# Reviewing a minibinder against a rotifer Sec39 domain-containing protein

The target was a Sec39 domain-containing protein from Rotaria sp. Silwood2, and the sequence used may represent a single domain of it.

Target sequence: MNKINISIGTELYHDLERICRHRLPSQILSNLFVSSLLKSDSIECFQIVRSMLLRNHIPLIIQAAIDYIDSAKNGQDKSIILAKHCLDLIDDQYLVVNERNLIESQNICDFFHYSITPLEIRRHPNPIKIIPAILNSNPQAYKNTSKLISLSLYLQTGNKQDKKDRCMLYIAEHCLKVIYFSYFE

Starting binder, 68 residues: MTEKEREERKEKYREALSAIIELARELTLDSKRELLETLFRIFKEVPDPDRREQYASLISEVIRAFLS

Co-folded model of the target and the binder:
Amino acid sequence: MNKINISIGTELYHDLERICRHRLPSQILSNLFVSSLLKSDSIECFQIVRSMLLRNHIPLIIQAAIDYIDSAKNGQDKSIILAKHCLDLIDDQYLVVNERNLIESQNICDFFHYSITPLEIRRHPNPIKIIPAILNSNPQAYKNTSKLISLSLYLQTGNKQDKKDRCMLYIAEHCLKVIYFSYFE
Amino acid sequence: MTEKEREERKEKYREALSAIIELARELTLDSKRELLETLFRIFKEVPDPDRREQYASLISEVIRAFLS
């Protein structure tokens, strides 16, 4: 099935190139064709992109992955599956670390049952503040220090130790409040 | 307050204390200082002298963890 679809896709591209030869530069045509395949919501079409992939297509793939992520309601959304398949087309994982980290951030937010979308995380004015928001909304969250620390590392760039420390401080402050209420309430 | 509610409070206390001690061992010096400042700030807000003594005991436990 995939071998047949790739052959048909390749033949279609060559037919389009012959028709457009003197009217449209080859690189512009390949970009339009690849962009159409990436918007198809079809993993089979992504395999056609893999078979004809050029370096100049990498920004198109990243943008398509971002568009799929931004359309998702949670980490289990079909759009996240499509985004992961787009990101898998790129061999150099350093090029897509931000997009993969956003997906992981959403998975951890879902684990804690925190109501947020990937778009809201990406556009969050101060993403580290999601940590105390989870702590305040989920009474059991403070018990899972390792997942909260992982989330803090995925949420933003910067010094790993600084992010870990800030998260640990948020957890410790929450624990102090738990202890305080145990004595007064 | 029921006996079940008393046991739940004791368990929450032990879990929260264990989490703080584990976190204290991994914090940088600057972050340890910030945590201690937070502990003392909350301590000043405690109105009951008996509970202040218990909170001071907690601060002592955290300081010992910092030094180990």

The site was a helical surface of the target, running from Gln161 to Phe184 and flanked by Tyr142, Lys143 and Thr145. Asp165 and Arg166 made one end charged, while Tyr180, Tyr183 and Phe184 made the other aromatic. Between them lay a largely hydrophobic stretch that included Met168, Leu169, Cys175, Leu176 and Ile179. The binder met this surface with three helices.

All complex structures, and the binding effects inferred from them, were computed rather than measured. Each trial made substitutions in the best binder so far, called the reference, and was compared with it.

## Trial 1: R9N and A19Y

R9N and A19Y together were predicted to be tolerated, with no clear gain, so the starting design remained the reference. In the binder's first helix, Asn9 kept arginine's hydrogen bond to the backbone of target Ser182 and also packed against that residue. Binder Ala19 had only grazed target Cys175, whereas Tyr19 reached Tyr142, Lys143 and Thr145 and hydrogen-bonded to the Lys143 backbone. Binder Tyr13, however, lost contact with target Tyr183, which may have offset these additions.

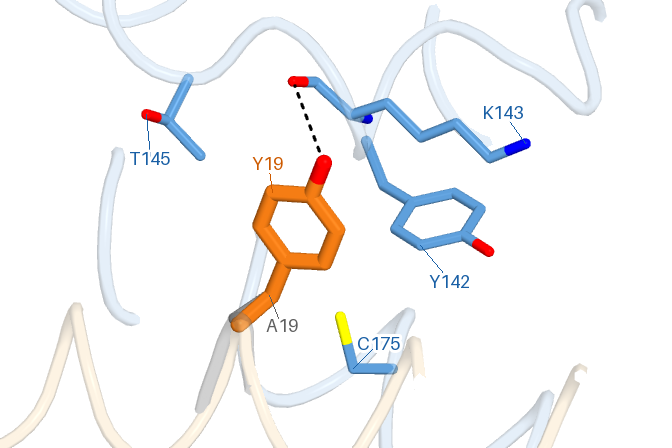
A19Y beside target Tyr142, Lys143, Thr145 and Cys175, with the old side chain in gray, the new one in orange and target residues in blue. In every panel, a dashed line is a polar contact in that particular model; a bond that most other predictions lack is treated as absent in the text.

## Trial 2: I20Q and I42P

The pairing of I20Q with I42P was predicted to be damaging. Binder Ile20 had rested on target Cys175 and Leu176, and binder Ile42 on Leu176 and Tyr180. The variant could not be placed reliably on the target. Glutamine brought a polar amide to a hydrophobic patch, and proline tends to disrupt helices, so either could have been responsible.

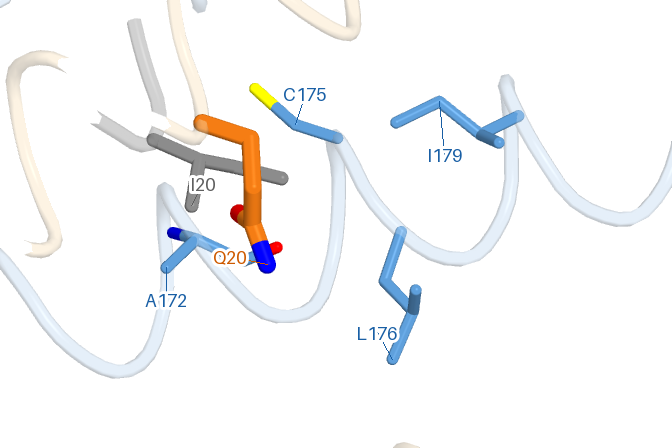
I20Q with target Ala172, Cys175, Leu176 and Ile179.

## Trial 3: E15Q, E26L and L27Y

Combining E15Q, E26L and L27Y had a damaging predicted effect. Binder Glu15 had formed a hydrogen bond with target Tyr142 and a salt bridge with Lys143. Binder Leu27 had packed against target Met168, which Glu26 only brushed. Neutral glutamine cannot form the salt bridge, but with three changes and no dependable model of the complex, the cause stayed open.

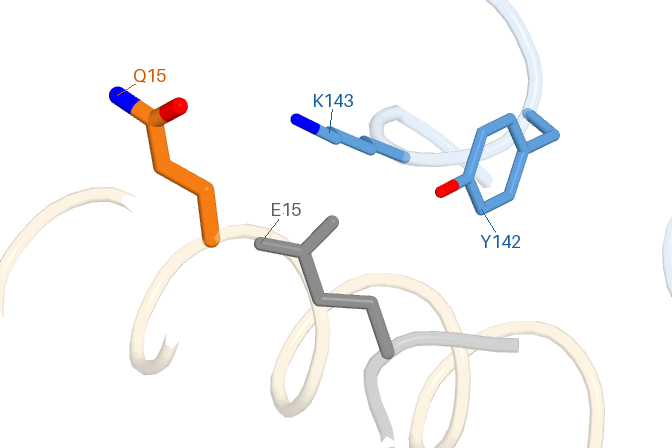
E15Q near target Tyr142 and Lys143, with the variant overlaid on the reference's pose.

## Trial 4: T28E and S31D

T28E with S31D was predicted to be damaging. Binder Thr28, in a loop, and Ser31, in the second helix, had both hydrogen-bonded to target Asp165. No convincing bound arrangement emerged for the variant. Replacing two hydroxyl donors with carboxylates beside an aspartate probably turned attraction into repulsion.

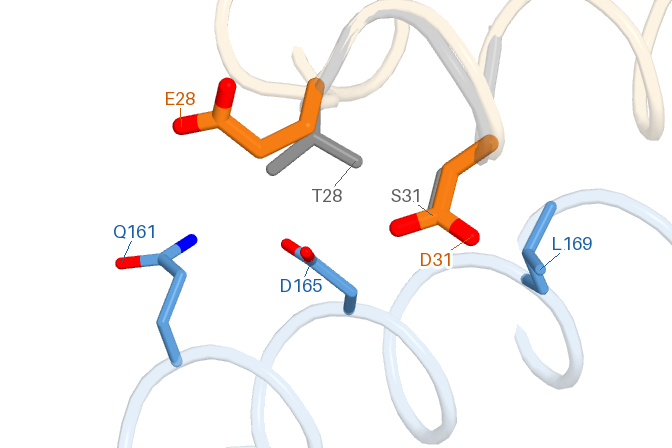
T28E and S31D with target Gln161, Asp165 and Leu169.

## Trial 5: R51L and Q54F

For R51L and Q54F, the predicted outcome was damaging. In the binder's third helix, Arg51 had lain against target Phe184 and Gln54 against target Tyr183. Hydrophobic replacements might seem suited to those rings, yet the variant's placement was uncertain. The long, flexible originals may have fitted this end of the site better.

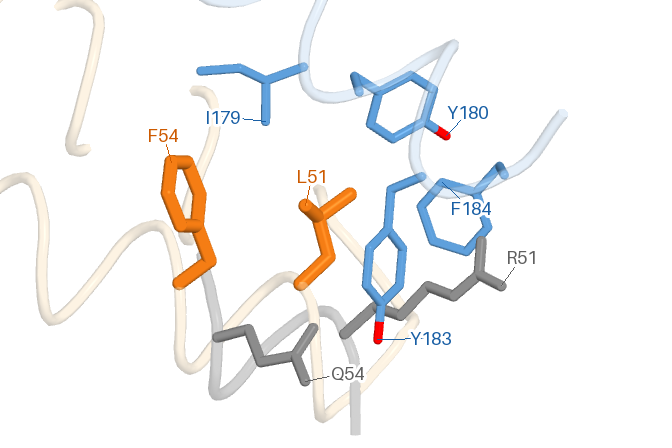
R51L and Q54F beside target Ile179, Tyr180, Tyr183 and Phe184.

## Trial 6: T28S

The single substitution T28S was predicted to be tolerated and left the reference unchanged. Binder Ser28 gave up threonine's packing against target Gln161 and Asp165 but remained hydrogen-bonded to Asp165. This suggested that threonine's methyl group was dispensable when the hydroxyl stayed.

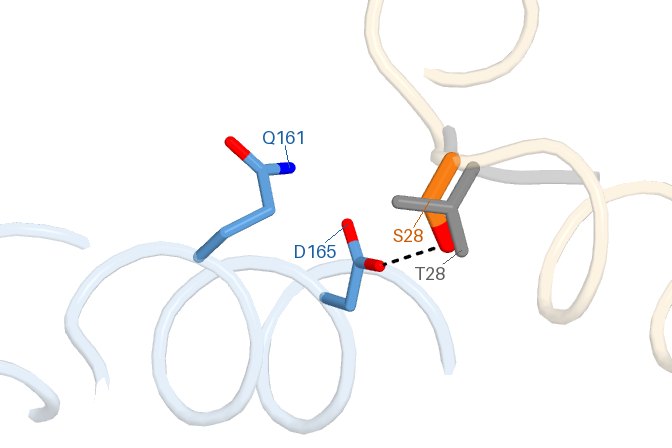
T28S next to target Gln161 and Asp165.

## Trial 7: A19F and E26S

Together, A19F and E26S were predicted to be damaging. Binder Ala19 had made only marginal contact with target Cys175, as had binder Glu26 with Lys164 and Met168, and the variant had no reliable bound model. These contacts did not explain the result. Bulk at position 19 was an incomplete explanation too, since tyrosine had been accommodated there in trial 1.

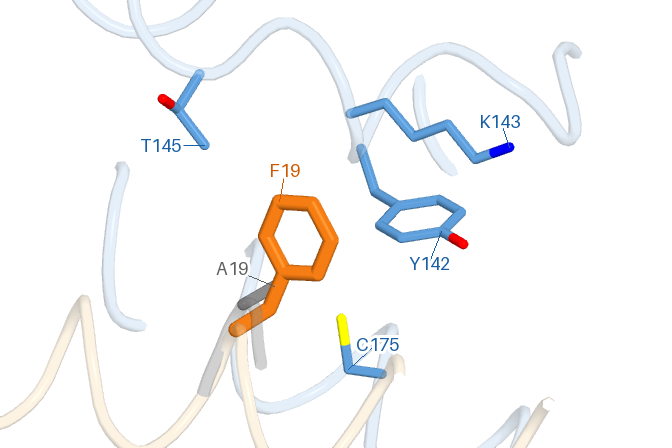
A19F with target Tyr142, Lys143, Thr145 and Cys175.

## Trial 8: Y13R and S31I

Y13R plus S31I came out as damaging in the prediction. Binder Tyr13 had packed against target Ile179 and Tyr183, while binder Ser31 had hydrogen-bonded to Asp165 and touched Leu169. The new contacts could not be established. Arginine may have been a poor match for the nonpolar patch, or branched isoleucine may have crowded the space beside Asp165.

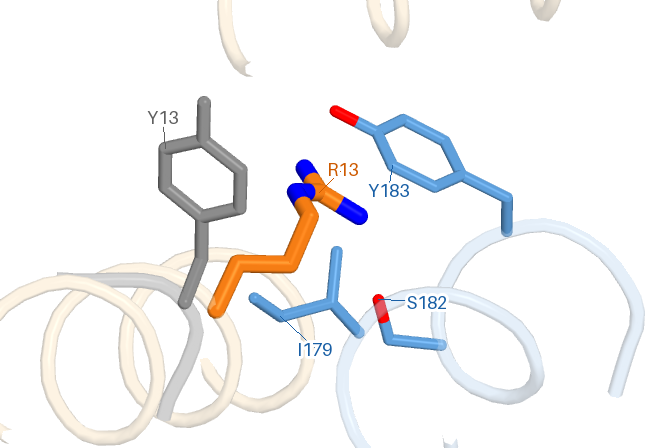
Y13R with target Ile179, Ser182 and Tyr183.

## Trial 9: Y13L, L27W and R51I

The set Y13L, L27W and R51I was predicted to be damaging. It altered the binder's partners for target Ile179 and Tyr183, for Met168 and for Phe184, respectively, and yielded no trustworthy complex. Loss of the ring at position 13, tryptophan's bulk in the loop and branching at position 51 were all plausible causes.

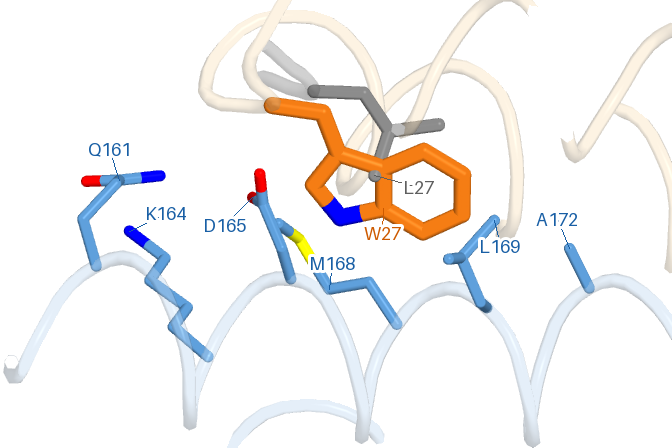
L27W near target Asp165, Met168 and Leu169, with the variant superimposed on the reference's pose.

## Trial 10: L17K, R51N and S60K

L17K, R51N and S60K were predicted to be tolerated as a group and were not carried forward. Binder position 17 only skimmed target Ile179 as either leucine or lysine, and position 60 made no consistent contact, which probably explained why both accepted a charge. Binder Asn51 kept the packing against target Phe184 and added a hydrogen bond to its backbone, while binder Val46 lost contact with target Tyr180.

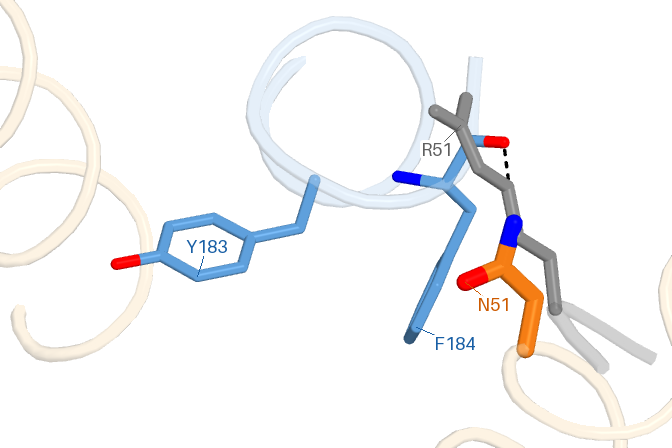
R51N beside target Tyr183 and Phe184.

## Trial 11: T38M

T38M alone was predicted to be strongly advantageous, and the variant became the reference. In the binder's second helix, Thr38 had packed only against target Glu173. Met38 kept that contact and extended to Leu169 and Leu176. Its long, flexible, nonpolar side chain probably covered hydrophobic surface beyond threonine's reach, and methionine's greater preference for helices may also have helped.

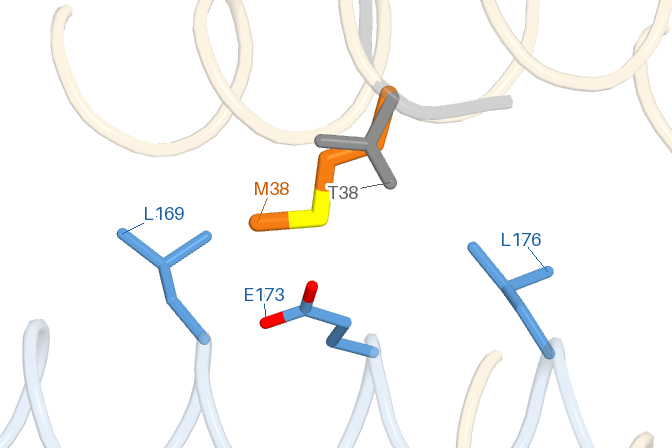
T38M with target Leu169, Glu173 and Leu176.

## Trial 12: Y13F, S31A and E45K

Added to T38M, the substitutions Y13F, S31A and E45K were predicted to be advantageous, and all three were kept. In the reference, binder Tyr13 had packed only against target Ile179, whereas Phe13 also met Tyr183 and Phe184. Binder Glu45 had lacked a steady partner, but Lys45 lay against target Tyr180 and made a backbone hydrogen bond with it.

Binder Ala31 still touched target Asp165 and Leu169 but lacked serine's hydrogen bond, and the neighboring binder loop lost some contact with Asp165. Gains at the aromatic end apparently outweighed these losses, although no single substitution could be credited.

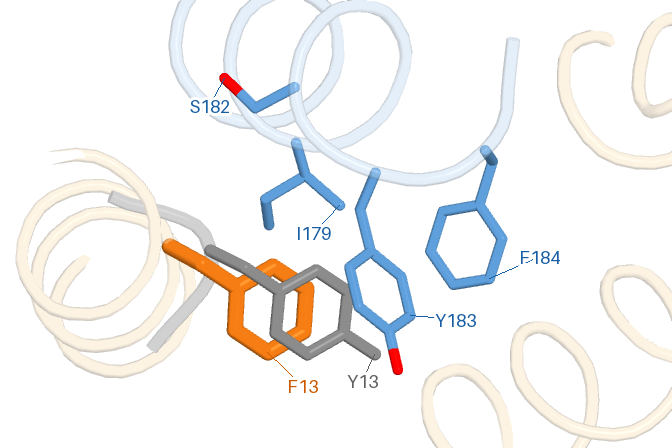
Y13F with target Ile179, Ser182, Tyr183 and Phe184.

## Trial 13: K12R, E26Q and R51N

A damaging effect was predicted for K12R, E26Q and R51N, so they were dropped. Locally little changed: binder Arg12 still grazed target Val178, Gln26 kept the contact with target Met168, and Asn51 stayed on target Phe184 while adding a hydrogen bond to the Tyr183 backbone. Elsewhere some contacts formed, but binder Ala31 and Met38 both lost target Leu169. That loss may have mattered, though the contacts did not reveal which substitution caused it.

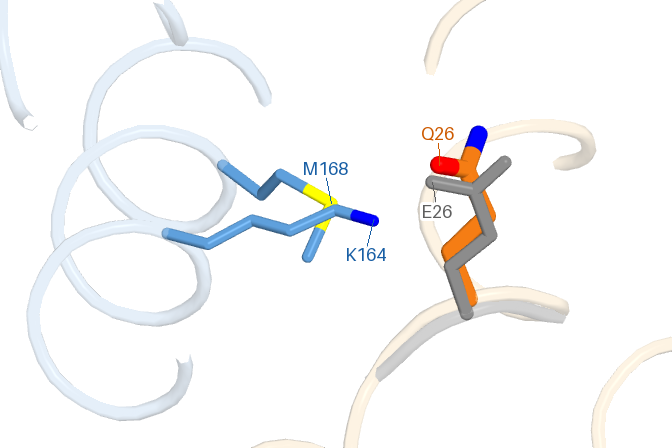
E26Q beside target Lys164 and Met168.

## Trial 14: A19V and L67E

A19V with L67E was predicted to be advantageous and gave the next reference. Binder Ala19 had scarcely reached target Tyr142 and Cys175, while Val19 packed against both. Nearby, binder Leu23 gained target Thr145, and binder Leu27 gained Leu169. Position 67 had no steady target contact before or after. Valine filling a small gap was therefore a plausible explanation, but the two substitutions were not tested separately.

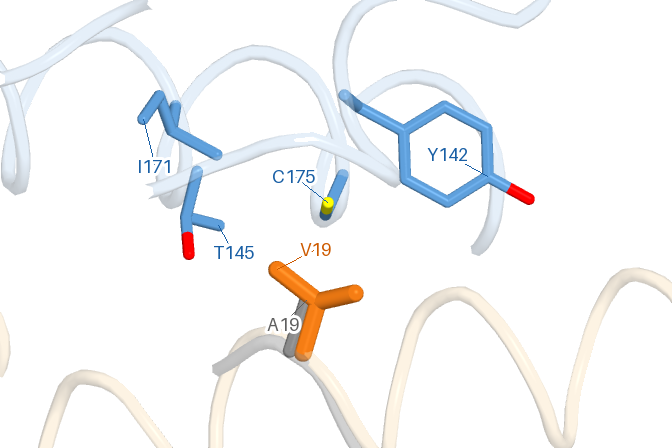
A19V among target Tyr142, Thr145, Ile171 and Cys175.

## Trial 15: E15G, A16E and L39I

E15G, A16E and L39I were jointly predicted to be damaging, and the reference stood. Binder Gly15 lost the hydrogen bond to target Tyr142 and the salt bridge to Lys143. Binder Glu16 supplied its own hydrogen bond to Tyr142, but brought a charge against Cys175, Val178 and Ile179. Binder Ile39 contacted target Leu176 as leucine had. The missing salt bridge, a partly buried carboxylate and glycine's weakening of the helix could each have contributed.

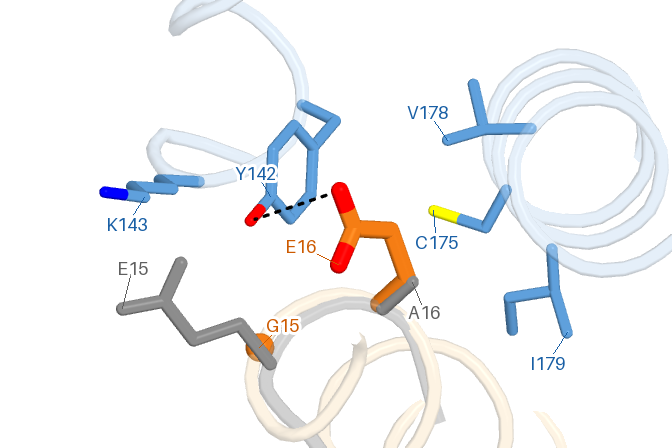
E15G and A16E with target Tyr142, Lys143, Cys175, Val178 and Ile179.

## The final design: Y13F, A19V, S31A, T38M, E45K and L67E

The best design was the variant from trial 14, which also carried the substitutions from trials 11 and 12. Together they were predicted to be strongly advantageous over the starting binder, and the interface was modelled with confidence.

Final sequence: MTEKEREERKEKFREALSVIIELARELTLDAKRELLEMLFRIFKKVPDPDRREQYASLISEVIRAFES

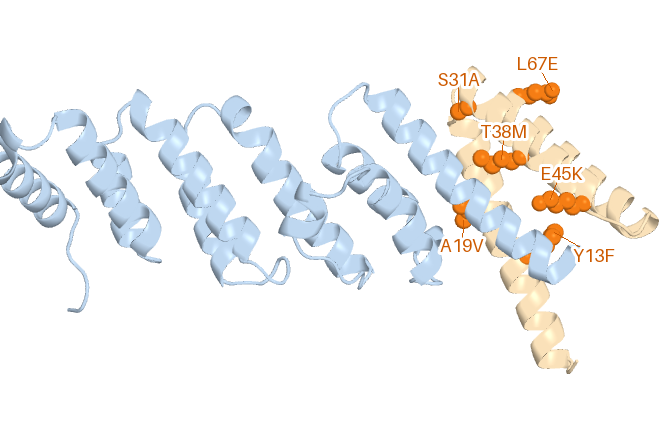
The whole final complex, with the target in pale blue, the binder in pale orange and side chains that differ from the start as orange spheres.

## What this target wants from a binder

The predictions favored nonpolar coverage of the target from Met168 to Ile179, supplied by binder Ala16, Val19, Ile20, Leu23, Leu27, Met38, Leu39, Ile42 and Leu58. The clearest preference was for methionine at position 38, reaching target Leu169 and Leu176. Evidence from combined substitutions also favored a compact hydrophobic residue at 19 and a small one at 31. At the aromatic end, it favored phenylalanine at 13 and lysine at 45, against target Tyr180.

Around this core, the favored designs kept binder Glu15 paired with target Tyr142 and Lys143, binder Glu34 with target Arg166, and a hydroxyl at position 28 beside target Asp165. Glu34 was never varied, so its importance was inferred from structure alone.

The predictions disfavored variants that put acids beside target Asp165, polar groups at binder position 16 or 20, proline at 42, or aromatic rings at 27 or 54. They also disfavored every variant that removed the ring at 13 or replaced binder Glu15 or Glu26. All these changes came in combinations, so each remained a caution rather than an isolated effect.